Designing a nanobody against a Chitinophaga DUF4303 protein

The target is a DUF4303 domain-containing protein from Chitinophaga, possibly just one domain of it. The site is largely helical and mixes acidic side chains with hydrophobic patches.

Target sequence: MFDEHSQHLRKFLIAINYKGQAYFTVHGMDFTVTDVNINSSKVLLTGQDKWCFFRTKTELAAYIAQADHLWDADNMKEWAKGLDELSKVNAEIDLDFMLTAKDDIDDYYELYNTITFVEDFAEQIDDETMYALTLGSSTVREFFDAAADYFLWKDGDKEMLAIRGPRLLLAINNIYKELEKWIEV

Starting nanobody: EVQLVESGGGVVQPGRSLRLSCAASGFRISYYEMHWVRQAPGKGLEWIGNIKRTGRTNYNPSLKSLVTISRDDSTNTLYLQMNSLRAEDTAIYYCARGDRGFLELLLGEIPFSWGKGTLVTVSS

Predicted structure:
Amino acid sequence: MFDEHSQHLRKFLIAINYKGQAYFTVHGMDFTVTDVNINSSKVLLTGQDKWCFFRTKTELAAYIAQADHLWDADNMKEWAKGLDELSKVNAEIDLDFMLTAKDDIDDYYELYNTITFVEDFAEQIDDETMYALTLGSSTVREFFDAAADYFLWKDGDKEMLAIRGPRLLLAINNIYKELEKWIEV
Amino acid sequence: EVQLVESGGGVVQPGRSLRLSCAASGFRISYYEMHWVRQAPGKGLEWIGNIKRTGRTNYNPSLKSLVTISRDDSTNTLYLQMNSLRAEDTAIYYCARGDRGFLELLLGEIPFSWGKGTLVTVSS
Repeated sequence: MFDEHSQHLRKFLIAINYKGQAYFTVHGMDFTVTDVNINSSKVLLTGQDKWCFFRTKTELAAYIAQADHLWDADNMKEWAKGLDELSKVNAEIDLDFMLTAKDDIDDYYELYNTITFVEDFAEQIDDETMYALTLGSSTVREFFDAAADYFLWKDGDKEMLAIRGPRLLLAINNIYKELEKWIEV
Repeated sequence: EVQLVESGGGVVQPGRSLRLSCAASGFRISYYEMHWVRQAPGKGLEWIGNIKRTGRTNYNPSLKSLVTISRDDSTNTLYLQMNSLRAEDTAIYYCARGDRGFLELLLGEIPFSWGKGTLVTVSS
């Protein structure tokens, strides 16, 4: 359940576990971009061609308050005014899970959510190497089709995940290592 | 910005074939599940089928023998081929992007972006 402020502004506080440390960032929607019919203008917080993670919620708020060229700046700054160390996170993503996931259905659910988040970033930055390892990878595409069928659409076959999951697990470390180049903490 | 623009509709005689196009911009269609849906006059939405990120297709069983979905990744275009058209195929046809879903799953929303549609009229 989201607080009314985050839901209204479509800006969501995300807690990130990365290299054993907790960070905070924001994922949301840019109301200044016109899209057909739905919330398809998803944006992650980036700066200097890096994914922006902050050690504290207060540091995240300060960055947003001072930034000159934010996406959806008026709404982002309004959202950030209420952000302090007592604010509840809207979601948690464990990036380190990419290195520890096992051949297990519950792990594939968490991995699906984690890789979906990473693919939103990969699409936003439009980088050839991130593309080749994620959005353009047949291994990732096959896993996501099976996982989306099973977890999202609820009409998939668990056996497809049992086939496609292990192939992703063999590739996942390379995705994590490439992602490290984009995260500067 | 994400845009989906359907084209190729119009008036066609029964028994004929028609190919609809959906030009996508602002994203690459191979990154997403892409869907075709239609709405006949006075009726609800009817799912026609999809094409998965891998290129695999699924179809509404009642339409399976009459339709084919394909995409051209190099032109970022989705296609719907319809054969042996009947009067009951008269409808507005929409393409839709199925989103990958992390943020949409958090929101509990149906994860689709929709085009504006193209009208097909099957008439003598």

Numbering is sequential along each chain and follows no antibody scheme. All structures and mutation effects here come from computer predictions of the interface, not from measurements. Each candidate is built from and compared with the baseline, the best design so far.

1. What does R53H+R100A do to the starting nanobody? The candidate ranks far worse. In the baseline, binder Arg53 in CDR2 forms a salt bridge with target Glu119, while binder Arg100 in CDR3 pairs with target Glu119, Asp120 and Glu123. The mutant cannot be placed reliably, plausibly because this acidic cluster loses two positive partners at once.

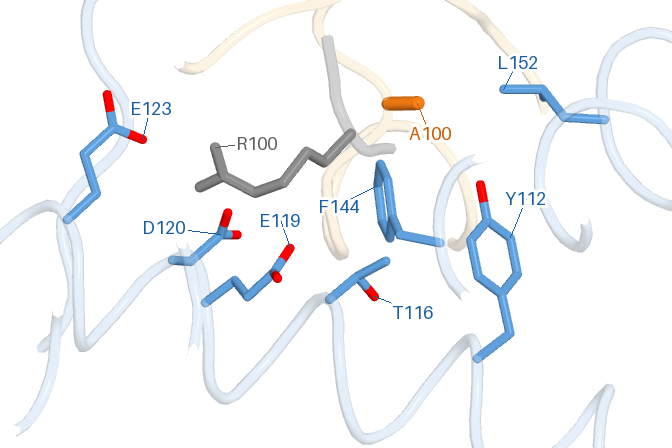
R100A near target Glu119, Asp120 and Glu123, with the old side chain gray, the new one orange and target residues blue. The close-ups each come from a single predicted structure, whose polar contacts are dashed; a bond that most other predictions lack is treated as absent in the text.

2. How does T54R+F102H fare? Predicted binding is much weaker. Binder Thr54 in CDR2 hydrogen-bonds to target Asp145 beside Arg141, and binder Phe102 in CDR3 rests against target Ala91, Ile93 and Phe117. No dependable complex emerges. A long, positive arginine may suit the first spot poorly, and histidine offers the second less hydrophobic surface.

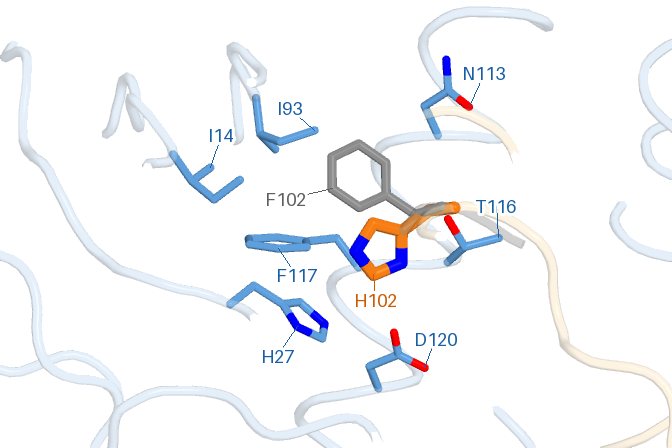
F102H among target Ile93, Thr116 and Phe117.

3. What follows from F27S+K52S? Predicted affinity falls sharply. Binder Phe27 in CDR1 only grazes target Glu123, whereas binder Lys52 in CDR2 lies along target Asp145 and forms a salt bridge with Asp149. Losing that charge is a likely cost, though the mutant's placement is uncertain and the phenylalanine may also support its own loop.

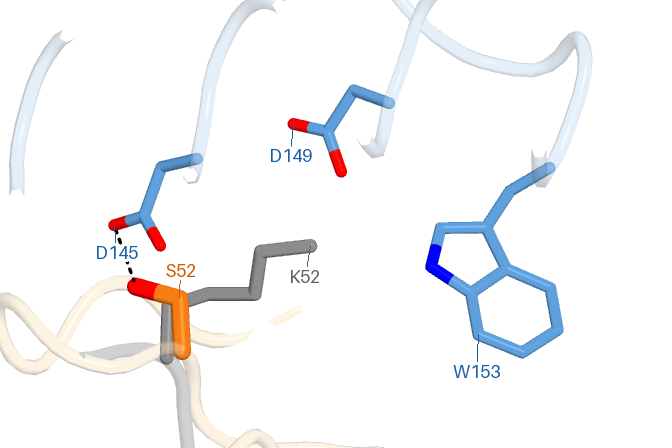
K52S beside target Asp145, Asp149 and Trp153.

4. Where does F102N+P111I, both in CDR3, rank? It ranks far better and becomes the baseline. Binder Asn102 gives up target Ala91 and Ile93, keeps Phe117, and adds Thr116 along with hydrogen bonds to Lys42 and Asp120. Binder Ile111 reaches target Ile38, where proline had no lasting partner. Binder His35 also meets target Trp153, and binder Asp99 pairs with target Lys42. An amide may suit the polar rim of this hydrophobic patch, but either mutation could drive the gain.

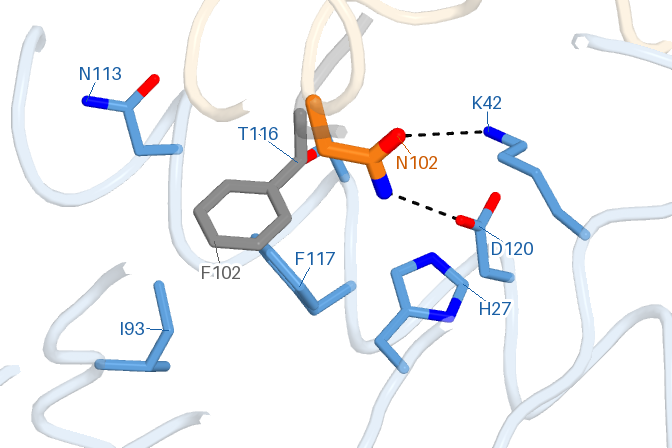
F102N with target Lys42, Thr116, Phe117 and Asp120.

5. What happens with Y32W+R100H? The pair is predicted to impair binding severely, and leaves no trustworthy model of the complex. In the baseline, binder Tyr32 in CDR1 hydrogen-bonds to target Glu123, and binder Arg100 forms salt bridges with target Asp120 and Glu123. Tryptophan lacks the hydroxyl and histidine is short and mostly neutral, so both probably serve these carboxylates less well.

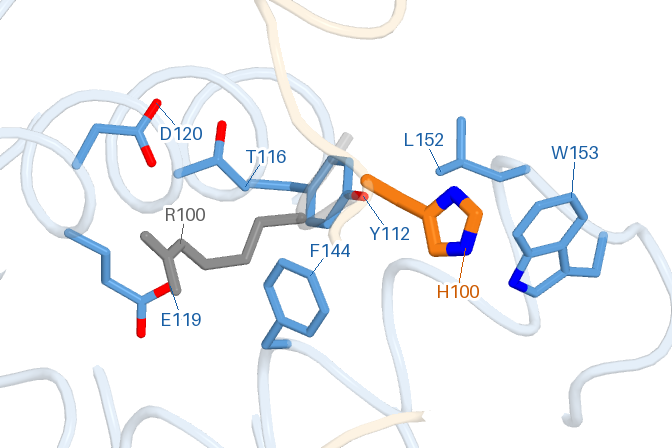
R100H near target Glu119, Asp120 and Phe144.

6. Is N102F+L107R expected to help or hurt? It is expected to hurt. Binder Phe102 regains target Ala91 and Ile93 but forfeits the hydrogen bonds to Lys42 and Asp120. Further along CDR3, binder Leu107 leaned on target Arg10 and Phe12. Its replacement touches target Phe2 and brings a positive charge close to Arg10, so repulsion may contribute.

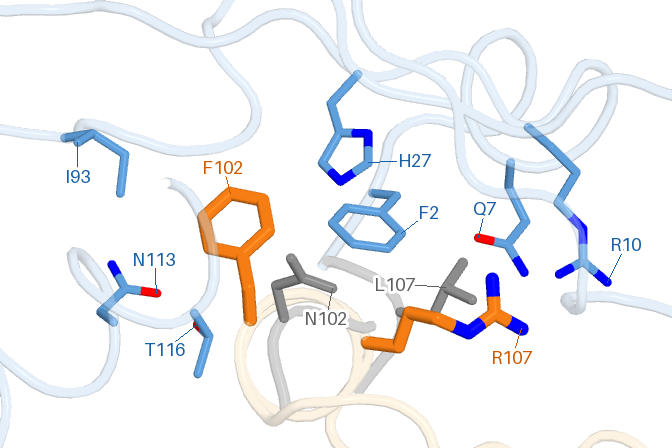
N102F+L107R with target Phe2, Arg10, His27 and Ile93.

7. How does Y31F+G98V compare? Predicted affinity rises, and both mutations enter the baseline. Binder Phe31 in CDR1 keeps the tyrosine's contacts with target Glu123, Tyr131 and Leu135, suggesting that the hydroxyl is dispensable. In CDR3, binder Gly98 merely brushed target Asn39, while valine sits against target Trp153. Covering that ring is a plausible benefit, although the two mutations are not tested apart.

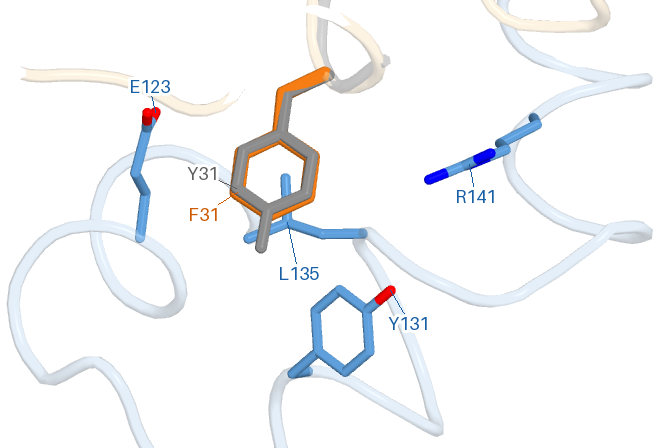
Y31F beside target Glu123, Tyr131 and Leu135.

8. What is the effect of G101I+I111P in CDR3? Predicted binding is stronger, making this the baseline. Binder Gly101 skimmed target Tyr112, and isoleucine extends that light contact to Lys42, Thr116 and Leu152. Binder Ile111 was by now only grazing target Met29, and the restored proline has no stable partner. Elsewhere, binder Arg28 gains a salt bridge with target Glu128, while binder Asp99 loses its own with target Lys42. The faint local contacts explain little, so loop shape may matter.

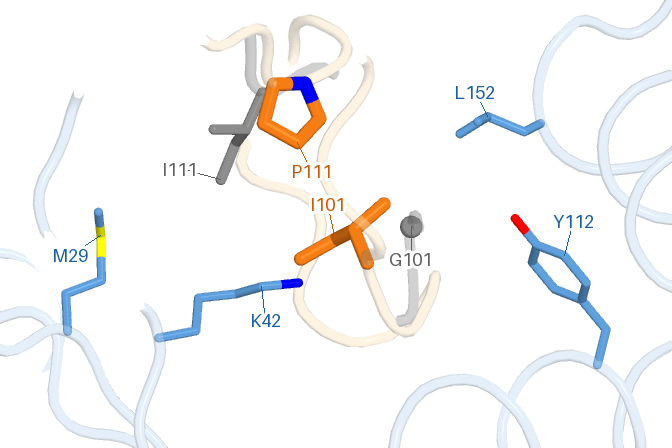
G101I+I111P with target Met29, Lys42, Tyr112 and Leu152.

9. What comes of I101G+N102F? This candidate ranks far worse. In the baseline, binder Asn102 now hydrogen-bonds to the backbone of target Asn113. Phenylalanine drops that bond and settles against target His27, Ala91 and Ile93, while binder Gly101 makes only glancing contacts. The nanobody shifts, and its His35 leaves target Trp153. A flexible glycine next to a bulky ring may reseat CDR3 unfavorably.

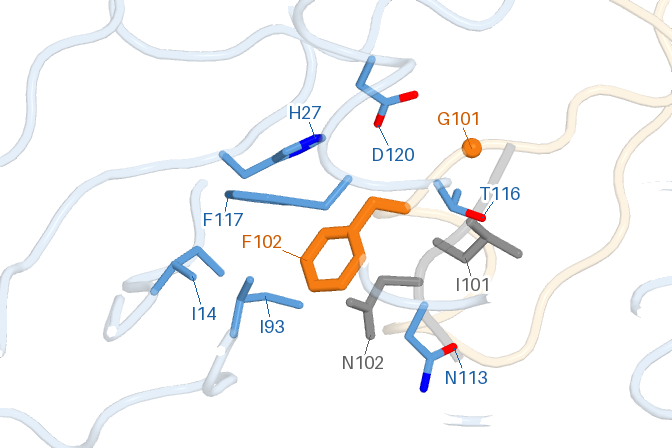
I101G+N102F among target His27, Ile93, Asn113 and Phe117.

10. How does N102F+L103G turn out? Predicted affinity drops steeply. Binder Leu103 in CDR3 nestles among target Tyr109, Tyr112, Phe151 and Leu152, whereas glycine just brushes target Lys42. Binder Phe102 again trades the bond to target Asn113 for hydrophobic contacts. These apparently cannot offset the lost bond and the vacated leucine site together.

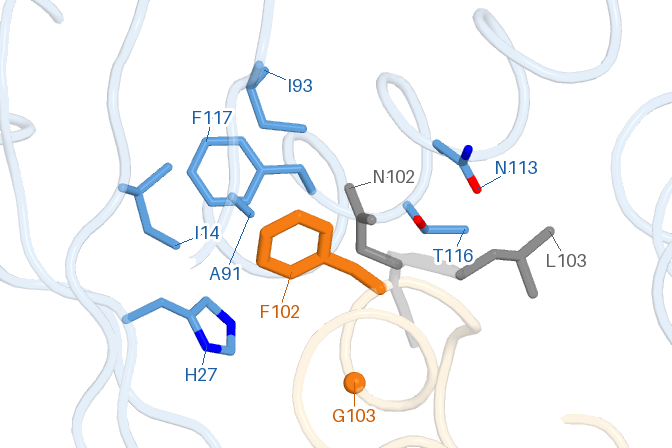
N102F+L103G with target Ala91, Ile93, Asn113 and Phe117.

11. What does N102F+L107R do on the present baseline? The ranking is about the same, and the baseline stays. Binder Phe102 loses target Asn113 and lies against Ile93, Thr116 and Phe117. Binder Arg107 gives up the leucine's contact with target Phe2, but shows no close approach to Arg10 this time. That may explain the difference from candidate 6: the same mutations can act differently in another background.

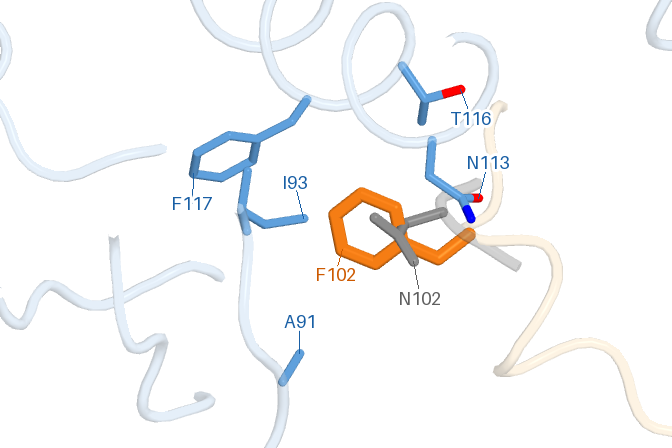
N102F near target Ile93, Thr116 and Phe117.

12. Which way does R53S+S113M move the prediction? It is expected to hurt greatly. Binder Ser53 hydrogen-bonds to target Asp145, but lacks the arginine's salt bridge with Glu119 and its contacts with Arg141 and Phe144. At the end of CDR3, binder Met113 touches target Ile38 as serine did. The lost arginine therefore looks the likelier cause.

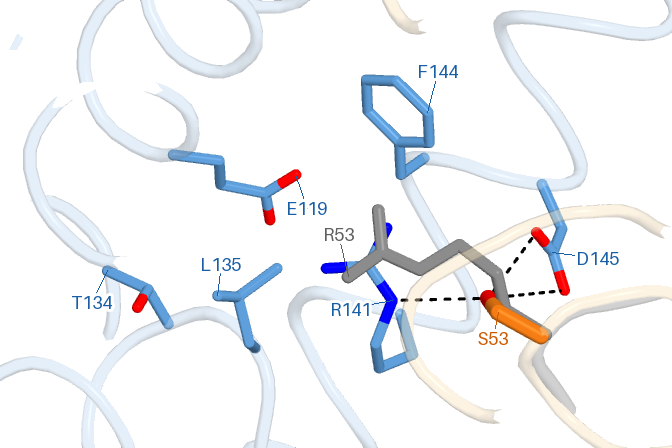
R53S beside target Glu119, Arg141, Phe144 and Asp145.

13. What about R100H+S113F? Predicted binding is weaker. Binder His100 keeps target Phe144 and touches Thr116, but the salt bridges with Asp120 and Glu123 disappear. Binder Phe113 adds target Asn37 to the existing Ile38 contact. The added surface seems a poor exchange for the charge pairing.

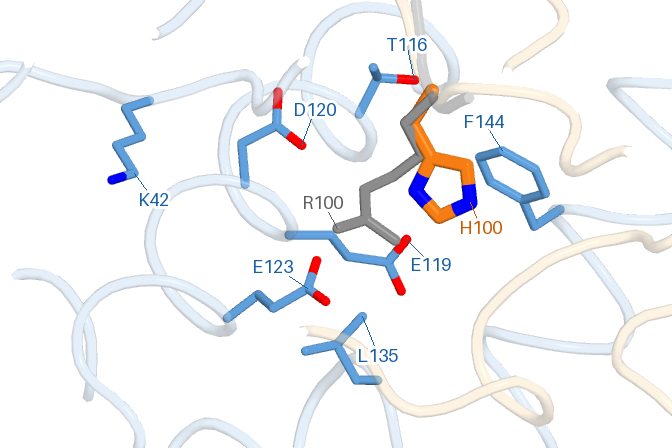
R100H with target Thr116, Asp120, Glu123 and Phe144.

14. Where does R53Y+N102L land? It ranks worse. Binder Tyr53 retains target Phe144 but cannot form the salt bridge with Glu119. Binder Leu102 fits against target Ile93, Thr116 and Phe117 and still touches Asn113, without the hydrogen bond. Each mutation keeps surface contact while removing a polar interaction, which may account for the decline.

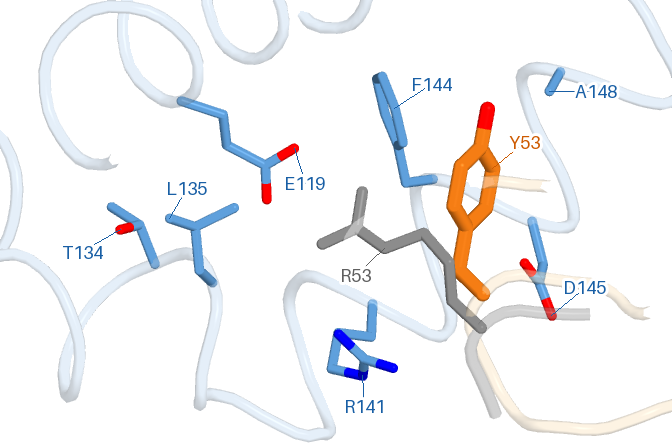
R53Y near target Glu119, Phe144 and Asp145.

15. How does E33M+R53Y perform? It is predicted to impair binding heavily. Binder Glu33 in CDR1 sits near the like-charged target Asp149, but also touches and hydrogen-bonds to Trp153. Methionine contacts target Ala148 instead, and binder Tyr53 again lacks the salt bridge. The larger drop than in candidate 14 hints that the glutamate is useful despite its charge, though the candidates also differ at binder position 102.

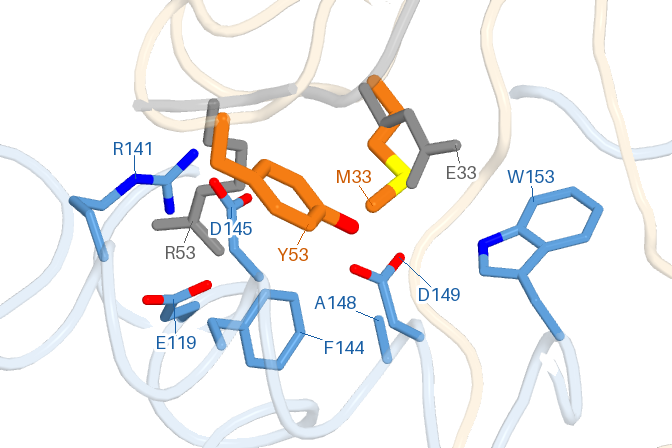
E33M+R53Y with target Glu119, Ala148, Asp149 and Trp153.

16. What results from K52Y+L103F? Predicted affinity falls a long way. Binder Tyr52 replaces the salt bridge to target Asp149 with a hydrogen bond, while binder Phe103 keeps all the leucine's partners. Binder framework residues Val2 and Leu4 also lose target Ile38. The missing charge would fit candidate 3, but the larger ring at binder position 103 could also disturb the fit.

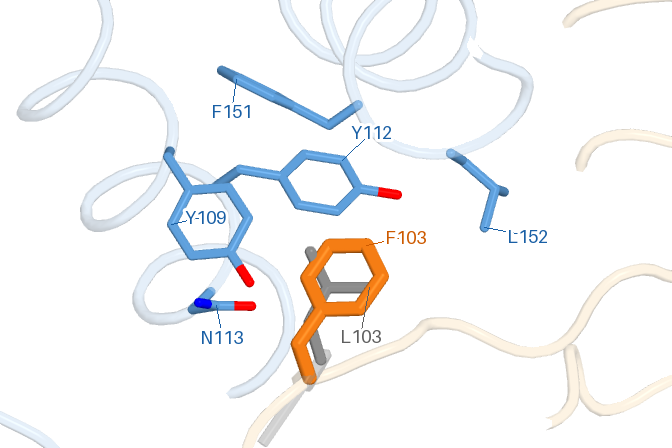
L103F among target Tyr109, Tyr112, Phe151 and Leu152.

The best design overall is candidate 8, which carries Y31F+G98V+G101I+F102N, with binder position 111 back to proline. It ranks far better than the start, and its interface is predicted with confidence.

Final sequence: EVQLVESGGGVVQPGRSLRLSCAASGFRISFYEMHWVRQAPGKGLEWIGNIKRTGRTNYNPSLKSLVTISRDDSTNTLYLQMNSLRAEDTAIYYCARVDRINLELLLGEIPFSWGKGTLVTVSS

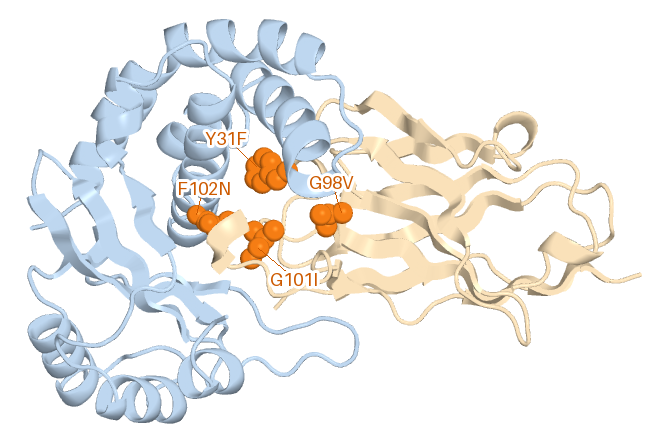
The final complex, with the target pale blue, the binder pale orange and side chains that differ from the start as orange spheres.

Because mutations come in pairs, preferences at single positions are inferences. The predictions most consistently favor long, positive side chains facing the target's acidic helices: binder Lys52 for target Asp149, binder Arg53 for target Glu119, and binder Arg100 for target Asp120 and Glu123. Every candidate that replaces one of them ranks lower. Around them, binder Tyr32, Glu33 and Thr54 supply hydrogen bonds to target Glu123, Trp153 and Asp145, respectively.

The predictions also favor hydrophobic cover nearby, with binder Phe31 on target Tyr131 and Leu135, binder Val98 on target Trp153, and binder Leu103 in the patch around target Tyr109 and Phe151. Binder Ile101 with a small, polar Asn102 is the preferred combination, although one Phe102 candidate ranks about level. The predictions argue against trading salt bridges for neutral bulk, stripping the side chain from binder Leu103, or removing an apparently mismatched charge without checking what else that residue does.